Shaping a minibinder against a ribosomal subunit interface protein

Our target is a ribosomal subunit interface protein from candidate phyla bacteria, possibly a single domain of it: MKINITANNIEVTEPLKAHIEERIHSLDKFLSKHDPDNVQTWVVVARTTNHHKHGDVYQAEINLRVGGDAFMAKAEGSDMRAVIDEVKDKVKAELIQHKDKNLRHSE

We start from this 82-residue minibinder: MTLREFLRFARQMAEYSPKFGLGLYGESLLYYEKKGEIDEDKIVESVLEKSKKKGLNVDEKQVREAVRDLVEAYYEAKREDQ

Co-folded model of the target and the binder:
Amino acid sequence: MKINITANNIEVTEPLKAHIEERIHSLDKFLSKHDPDNVQTWVVVARTTNHHKHGDVYQAEINLRVGGDAFMAKAEGSDMRAVIDEVKDKVKAELIQHKDKNLRHSE
Amino acid sequence: MTLREFLRFARQMAEYSPKFGLGLYGESLLYYEKKGEIDEDKIVESVLEKSKKKGLNVDEKQVREAVRDLVEAYYEAKREDQ
């Protein structure tokens, strides 16, 4: 799996990078029928300036491409690590739903 | 992955987050693909310009790496169609 991380208004420190990569790799078991070289993931992490809220708003997006399919999610919140966990869980749900749909159609 | 499947992926990327994040990469790639001018440097410049207009502070090295991988995926798909 190839993972691209880009950042908007936030520094991707080594701990943050490791957190992102660990969460993305937790999806590997839902992708095991695919050649790892055919899985590509683009991640954006971002911090926006506060207009009417206390503190920063953090955002994350994942676009995971496997074969001819794409799985996309985004999330936002007050804690970058929690936002990353949330967006990863959304992609996981899409992978599970896609797997279930494919099983019914393949039968 | 076929070229048609890759272009569908790029359109989904562009449409999902057109204002922010990954949408800029899909939009920029598709613009140059339609013109027959896929080129890493042109797409990087397009992403950086769009980011600046939207007030996004981005790291050019990260943008270039992401664009490079996207362009490589495009050419892999194009070779498969040959």

The site is mostly beta strand. The binder's first helix lies against target R65, A70 and M72, its second against target W42, V44, E61 and N63, and its fourth against target K2, N4, T6 and W42. A binder loop reaches target N9.

Every structure and binding effect here is predicted by computer, and none is measured in a laboratory. Mutations always belong to the binder, and each mutant is built on and compared with the current lead, the best design so far.

1. We begin with R8→M, Q12→M and G21→D. Q12 rests on target M72, while R8 grazes target G68 and G21 grazes target N8 and V44. The mutant ranks lower and has no reliable pose, so we cannot trace the loss to any one mutation.

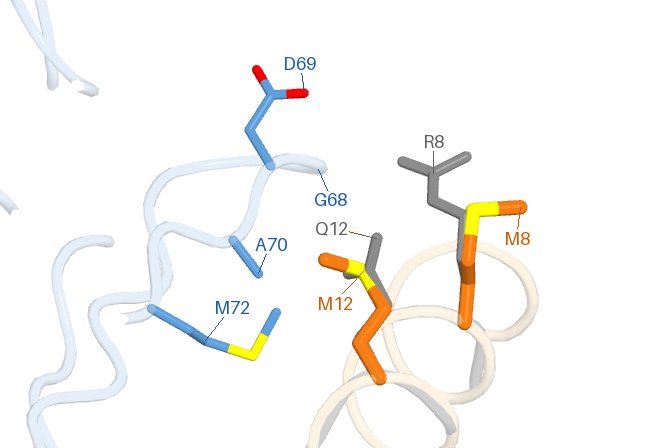
Q12→M and R8→M near target G68, D69, A70 and M72, overlaid on the earlier pose, with old side chains gray, new ones orange and target residues blue. Throughout, dashed lines are the polar contacts of just the one model drawn; the text follows the consensus of the predictions, so the two can differ.

2. Next is Y25→L in helix 2, where the tyrosine brushes target T6. Computed binding goes up, and this becomes the current lead. Leucine lightly touches target W42, binder F9 gains target M72, and binder Y16 gains a backbone hydrogen bond to target K74, while binder N57 trades some bonding to target N9 for N8. The smaller side chain may let the binder settle more closely.

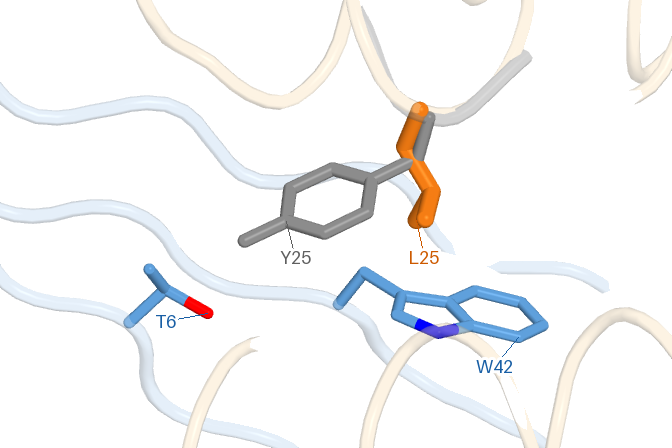
Y25→L with target T6 and W42.

3. L70→G replaces a helix 4 leucine that leans on target W42. The mutant scores far below the lead, with no dependable pose. Glycine offers the tryptophan no side chain and tends to loosen helices, and either could account for the drop.

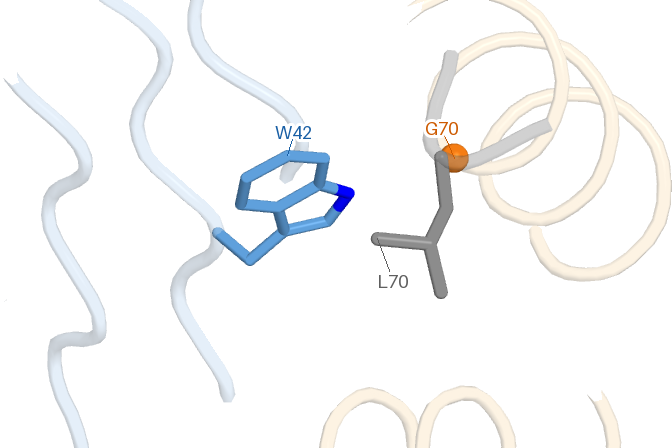
L70→G beside target W42, overlaid on the earlier pose.

4. With L22→N, we change a helix 2 residue nestled among target W42, V44, E61 and N63. The mutant ranks far higher and takes the lead. Asparagine still fits against W42, V44 and N63, and adds hydrogen bonds to the W42 backbone and to N63. This spot probably suits a compact amide that can satisfy polar groups leucine only covers.

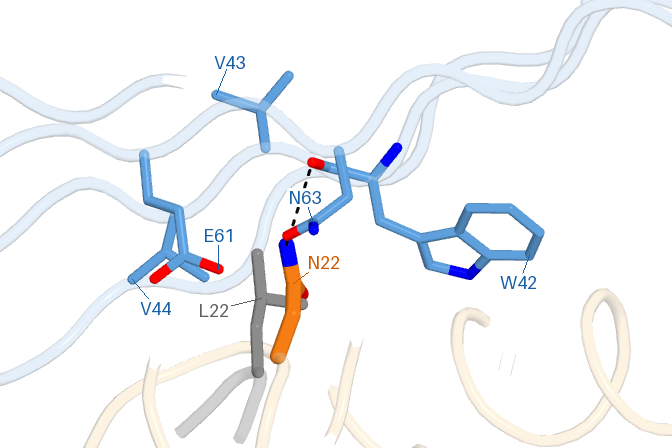
L22→N among target W42, V43, V44, E61 and N63.

5. E5→D shortens a helix 1 side chain lying against target G68. Computed binding is essentially unchanged, and the lead stays. Aspartate keeps the contact and the charge, so length seems to matter little here.

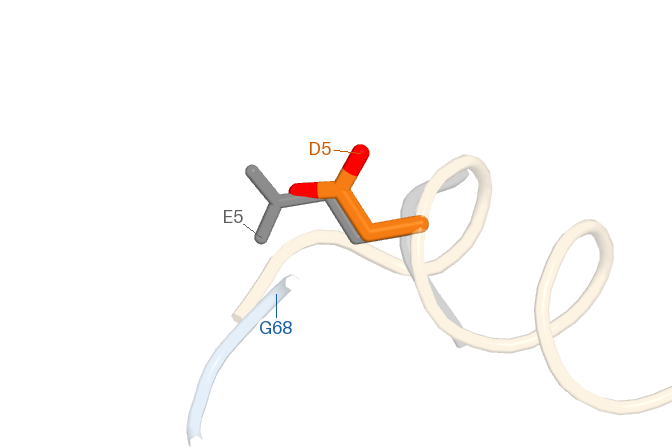
E5→D next to target G68.

6. Now take Y16→W. This helix 1 tyrosine covers target E61, M72, A73 and K74, and hydrogen-bonds to K74 through both backbone and side chain. The mutant underperforms in silico. Tryptophan keeps the packing and the backbone bond but loses the side-chain bond. Its larger ring may fit less comfortably, though the contacts do not settle the cause.

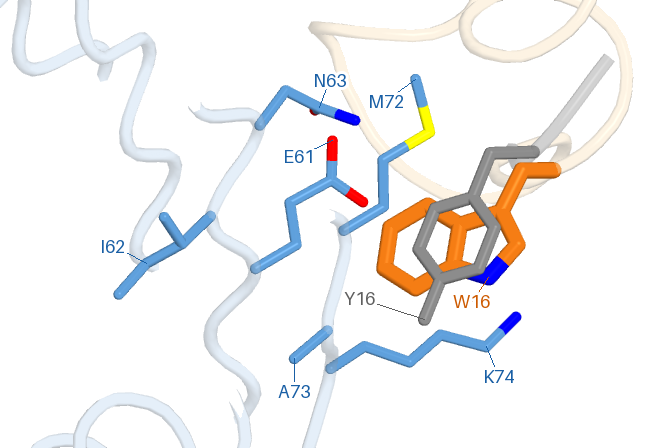
Y16→W with target E61, N63, M72, A73 and K74.

7. N22→A replaces the asparagine bonded to target N63 and the W42 backbone. It is predicted to weaken binding sharply. Alanine only skims target V44, E61 and N63, while binder E5 loses target G68 and binder M13 loses target W42. A methyl group apparently can neither fill the space nor supply the bonds.

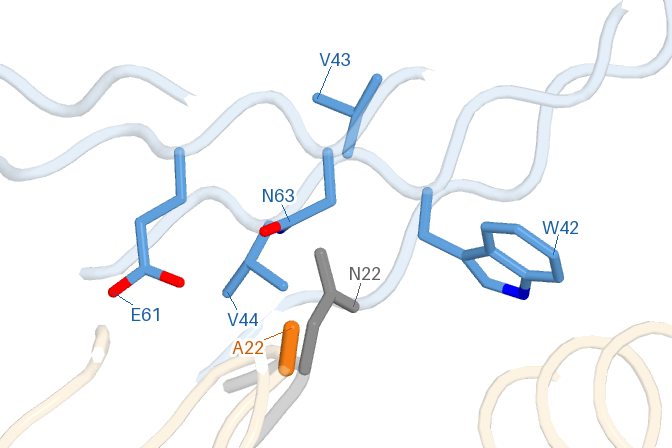
N22→A among target W42, V43, V44, E61 and N63.

8. Q12→R and F20→R come together. Q12 sits on target M72, and the loop residue F20 on target V44 and A46. The mutant ranks about level with the lead and is set aside. R12 still meets M72, while R20 just reaches target Q59, suggesting that the phenylalanine's packing is dispensable.

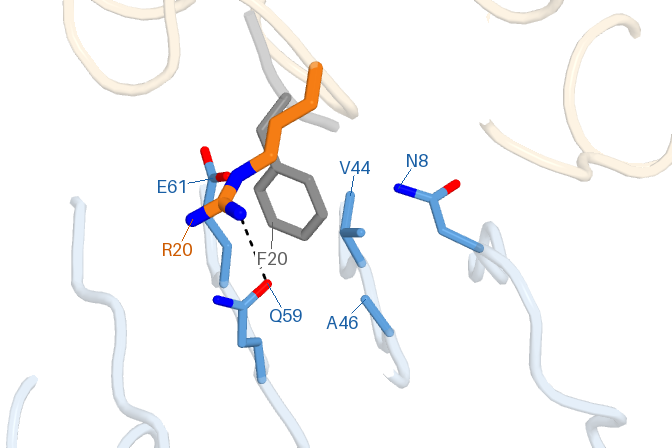
F20→R near target N8, V44, A46, Q59 and E61.

9. Here we pair E5→Q with D69→S. E5 contacts target G68, and D69, in helix 4, forms a salt bridge with target K2 and a hydrogen bond with target N4. The pair outperforms the lead in silico and is carried forward. Q5 only brushes G68. S69 gives up the salt bridge but keeps the N4 bond, touches target W42 and bonds through its backbone to target Q40. A small, neutral residue may sit closer to the strands, but either mutation could be responsible.

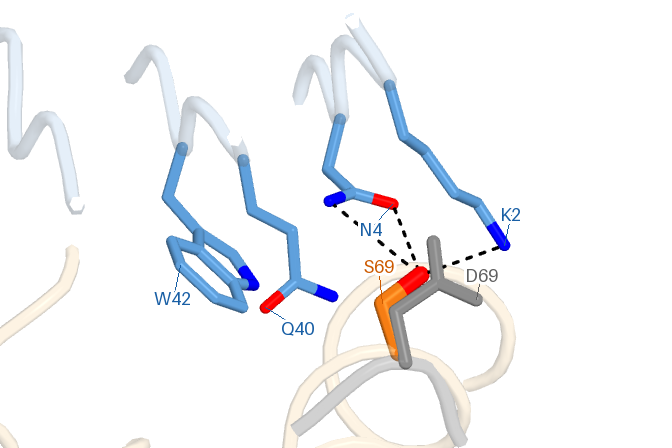
D69→S with target K2, N4, Q40 and W42.

10. This mutant combines F9→M, A66→S and A73→V. F9 spans target W42, R65, A70 and M72, A66 makes a backbone hydrogen bond to target W42, and A73 grazes target Q40. It scores above the lead and replaces it. M9 retains only R65 and A70, S66 adds a hydrogen bond to target T6, and V73 settles against Q40 and R65. Binder N22 loses its bond to target N63 but gains a backbone bond to target E61. A snugger helix 4 is a plausible reason, though no mutation is isolated.

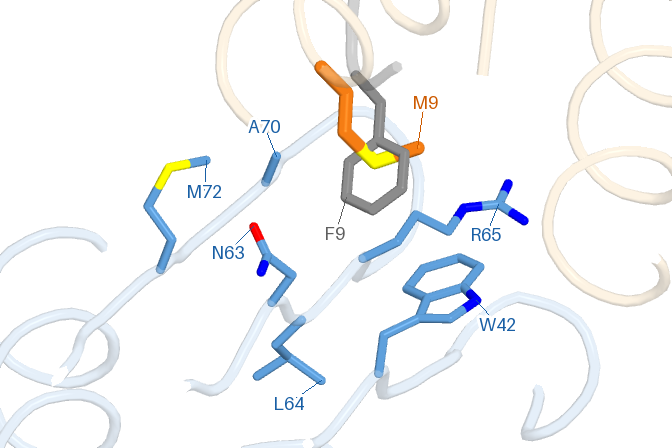
F9→M near target W42, N63, R65, A70 and M72.

11. N57→T alters a loop residue that touches target N9 and bonds to it through the backbone. Computed binding holds steady, so we keep the lead. Threonine preserves the backbone bonds, which probably matter more than the packing it loses.

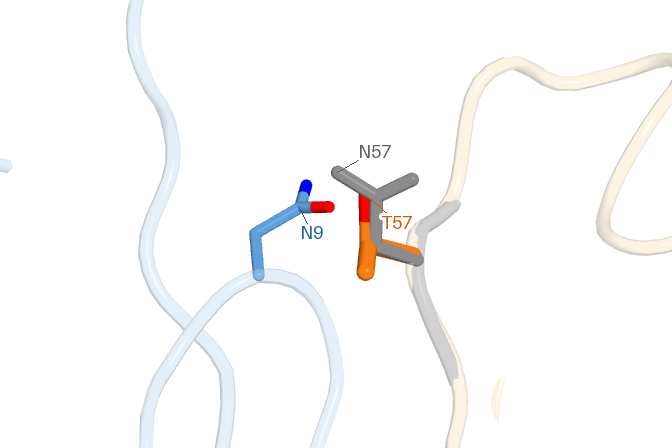
N57→T beside target N9.

12. Consider M1→K with S17→K. M1 lies over target R65, G67 and G68, and S17, in a loop, hydrogen-bonds to target E61. The mutant ranks far lower. K1 finds no stable contact, K17 merely brushes target K74, and binder E76 loses its salt bridge to target R65. Both lysines bring positive charge near basic target residues, so repulsion may compound the lost contacts.

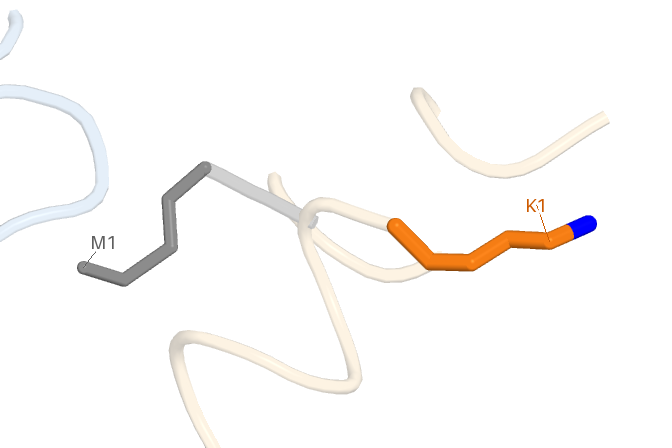
M1→K with the old binder overlaid on the new pose, and no target residue near enough to draw.

13. Now come F20→R, S51→N and N57→T. F20 rests on target N8, V44 and A46, S51 in helix 3 has no lasting contact, and N57 holds target N9. Together they are predicted to strengthen binding, giving a new lead. R20 hydrogen-bonds to target Q59, N51 to target N8, and T57 to both N8 and N9, while binder N22 regains its bond to target N63. F20→R and N57→T appeared in neutral mutants earlier, which points toward S51→N or the combination without proving either.

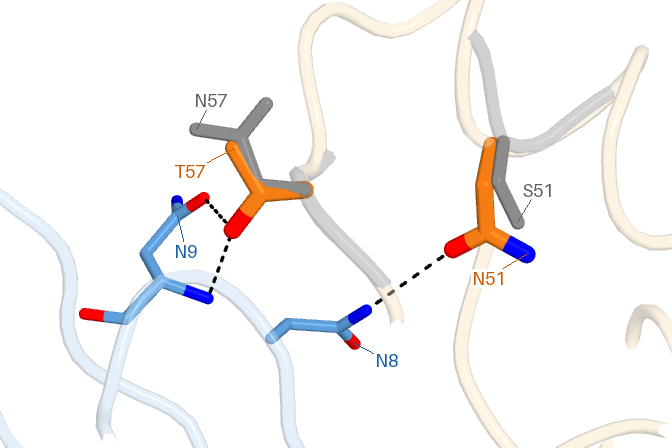
N57→T and S51→N with target N8 and N9.

14. L70→F and E76→M both fall in helix 4, where L70 meets target W42 and E76 pairs with target R65. The mutant scores about the same and is not kept. Phenylalanine still covers W42, while methionine only skims target D37, N38 and R65. Position 70 seems to accept another large hydrophobe, and the salt bridge may be expendable, unless the effects cancel.

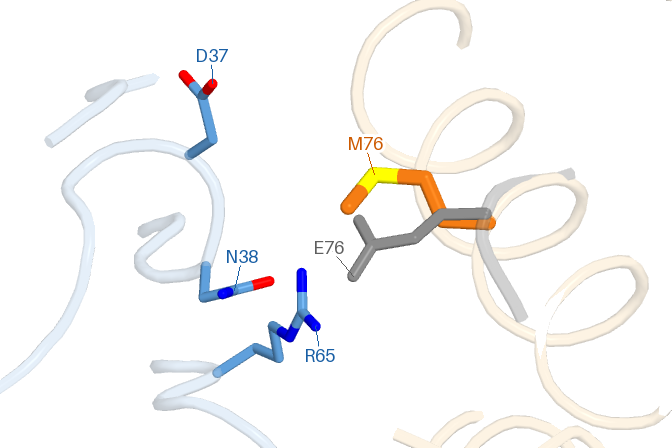
E76→M near target D37, N38 and R65.

15. We turn to N22→A, V63→L and E76→P. N22 bonds to target W42, E61 and N63, V63 grazes target T6, and E76 makes the salt bridge to target R65. Computed binding goes down steeply, and no trustworthy pose emerges. N22→A was already costly alone, and proline may also disrupt helix 4.

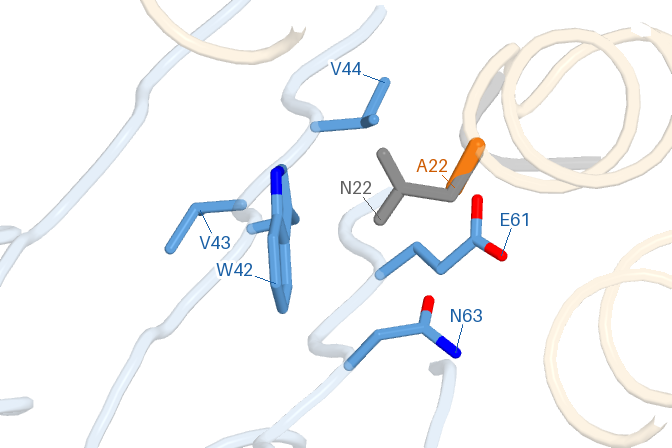
N22→A among target W42, V43, V44, E61 and N63, overlaid on the earlier pose.

16. The next set is Y16→L, G55→N and E65→D. Y16 covers target M72, A73 and K74, while G55 lightly touches target N9 and E65 target N4. The ranking hardly moves, and the lead stands. Both light contacts persist, and leucine keeps tyrosine's packing and backbone bond to K74. Since it also lacks the side-chain bond, tryptophan's earlier loss more likely reflects bulk.

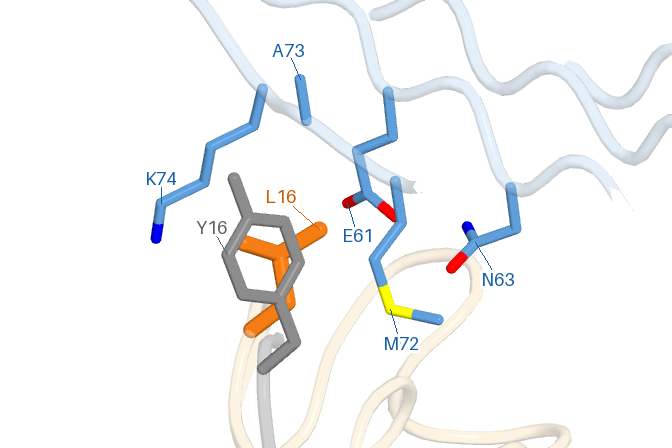
Y16→L with target E61, N63, M72, A73 and K74.

17. G23→Q, V58→L and S66→T each enlarge a residue. G23 brushes target E61, V58 brushes target A7 and N8, and S66 bonds through its backbone to target W42. The mutant scores far below the lead and cannot be placed with confidence. Crowding is possible, but we have no contacts to confirm it.

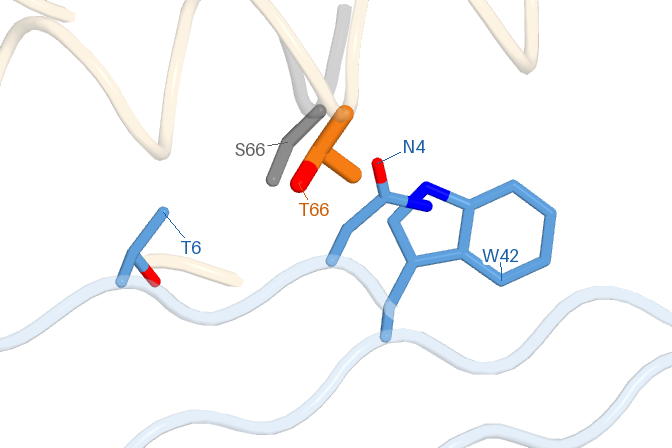
S66→T near target N4, T6 and W42, overlaid on the earlier pose.

18. N22→W puts a large ring in place of the amide bonded to target W42, E61 and N63. It underperforms in silico by a wide margin. Tryptophan bonds to the W42 and E61 backbones and spreads onto target V43, I62 and M72, but the N63 bond disappears. Binder M13, L25 and V73 lose target N63, W42 and R65, respectively, so the ring probably wedges its neighbors away.

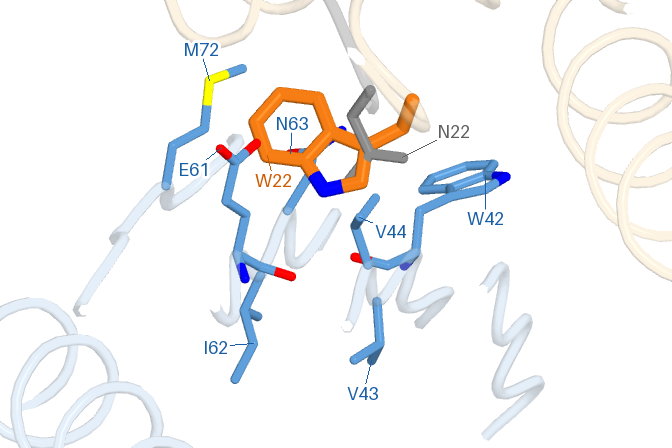
N22→W among target W42, V43, V44, E61, I62, N63 and M72.

19. Here we make M1→G, V58→F and Q62→F. M1 covers target R65, G67 and G68, V58 grazes target A7 and N8, and Q62, in helix 4, rests on target T6 and bonds to the A7 backbone. The mutant ranks far lower. G1 loses its hold, F58 still makes only glancing contact, and F62 shifts to target V12. Binder N22 and T57 also lose bonds to target N63 and N8, respectively. Lost packing and lost hydrogen bonds probably both contribute.

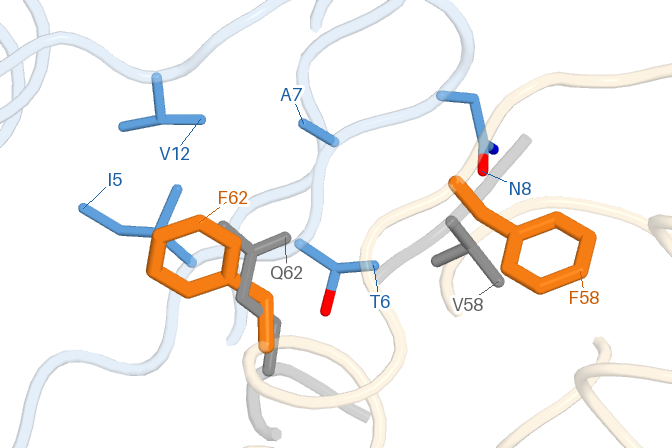
Q62→F and V58→F with target I5, T6, A7, N8 and V12.

The best design overall is mutant 13, which ranks far above the start and has a confidently predicted interface: MTLRQFLRMARQMAEYSPKRGNGLLGESLLYYEKKGEIDEDKIVESVLEKNKKKGLTVDEKQVRESVRSLVEVYYEAKREDQ

It carries E5→Q, F9→M, F20→R, L22→N, Y25→L, S51→N, N57→T, A66→S, D69→S and A73→V.

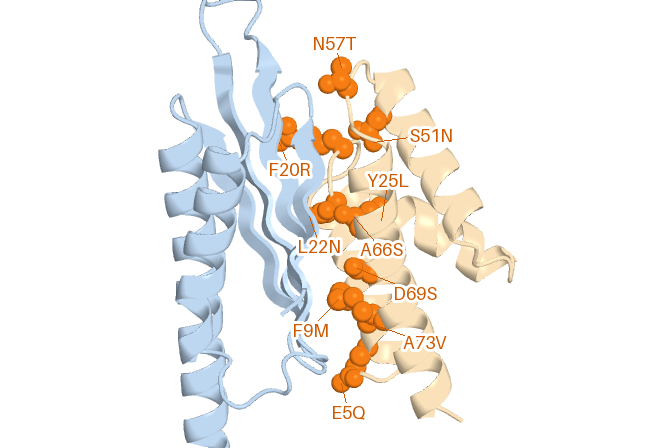
The whole final complex, with the target pale blue, the binder pale orange and side chains that differ from the start as orange spheres.

So what does this target want? Above all, the predictions favor a compact amide at binder position 22, hydrogen-bonding beside target W42 and N63. Leucine, alanine and tryptophan all rank far below asparagine there. They also favor hydrophobic cover for target W42, from leucine at binder position 25 and leucine or phenylalanine at 70. At position 16, tyrosine or leucine suits the patch from target M72 to K74.

From mutants with several changes, the predictions more tentatively favor serines at binder positions 66 and 69, and methionines at 1 and 9 with valine at 73 around target R65. They also favor polar partners along the rim: binder S17 for target E61, R20 for target Q59, N51 and T57 for target N8 and N9, and Q62 for the target A7 backbone.

The predictions argue against glycine at binder position 70 and tryptophan at 16 or 22. With less certainty, they disfavor lysines at 1 and 17, proline in helix 4, and extra bulk at 23, 58 or 62.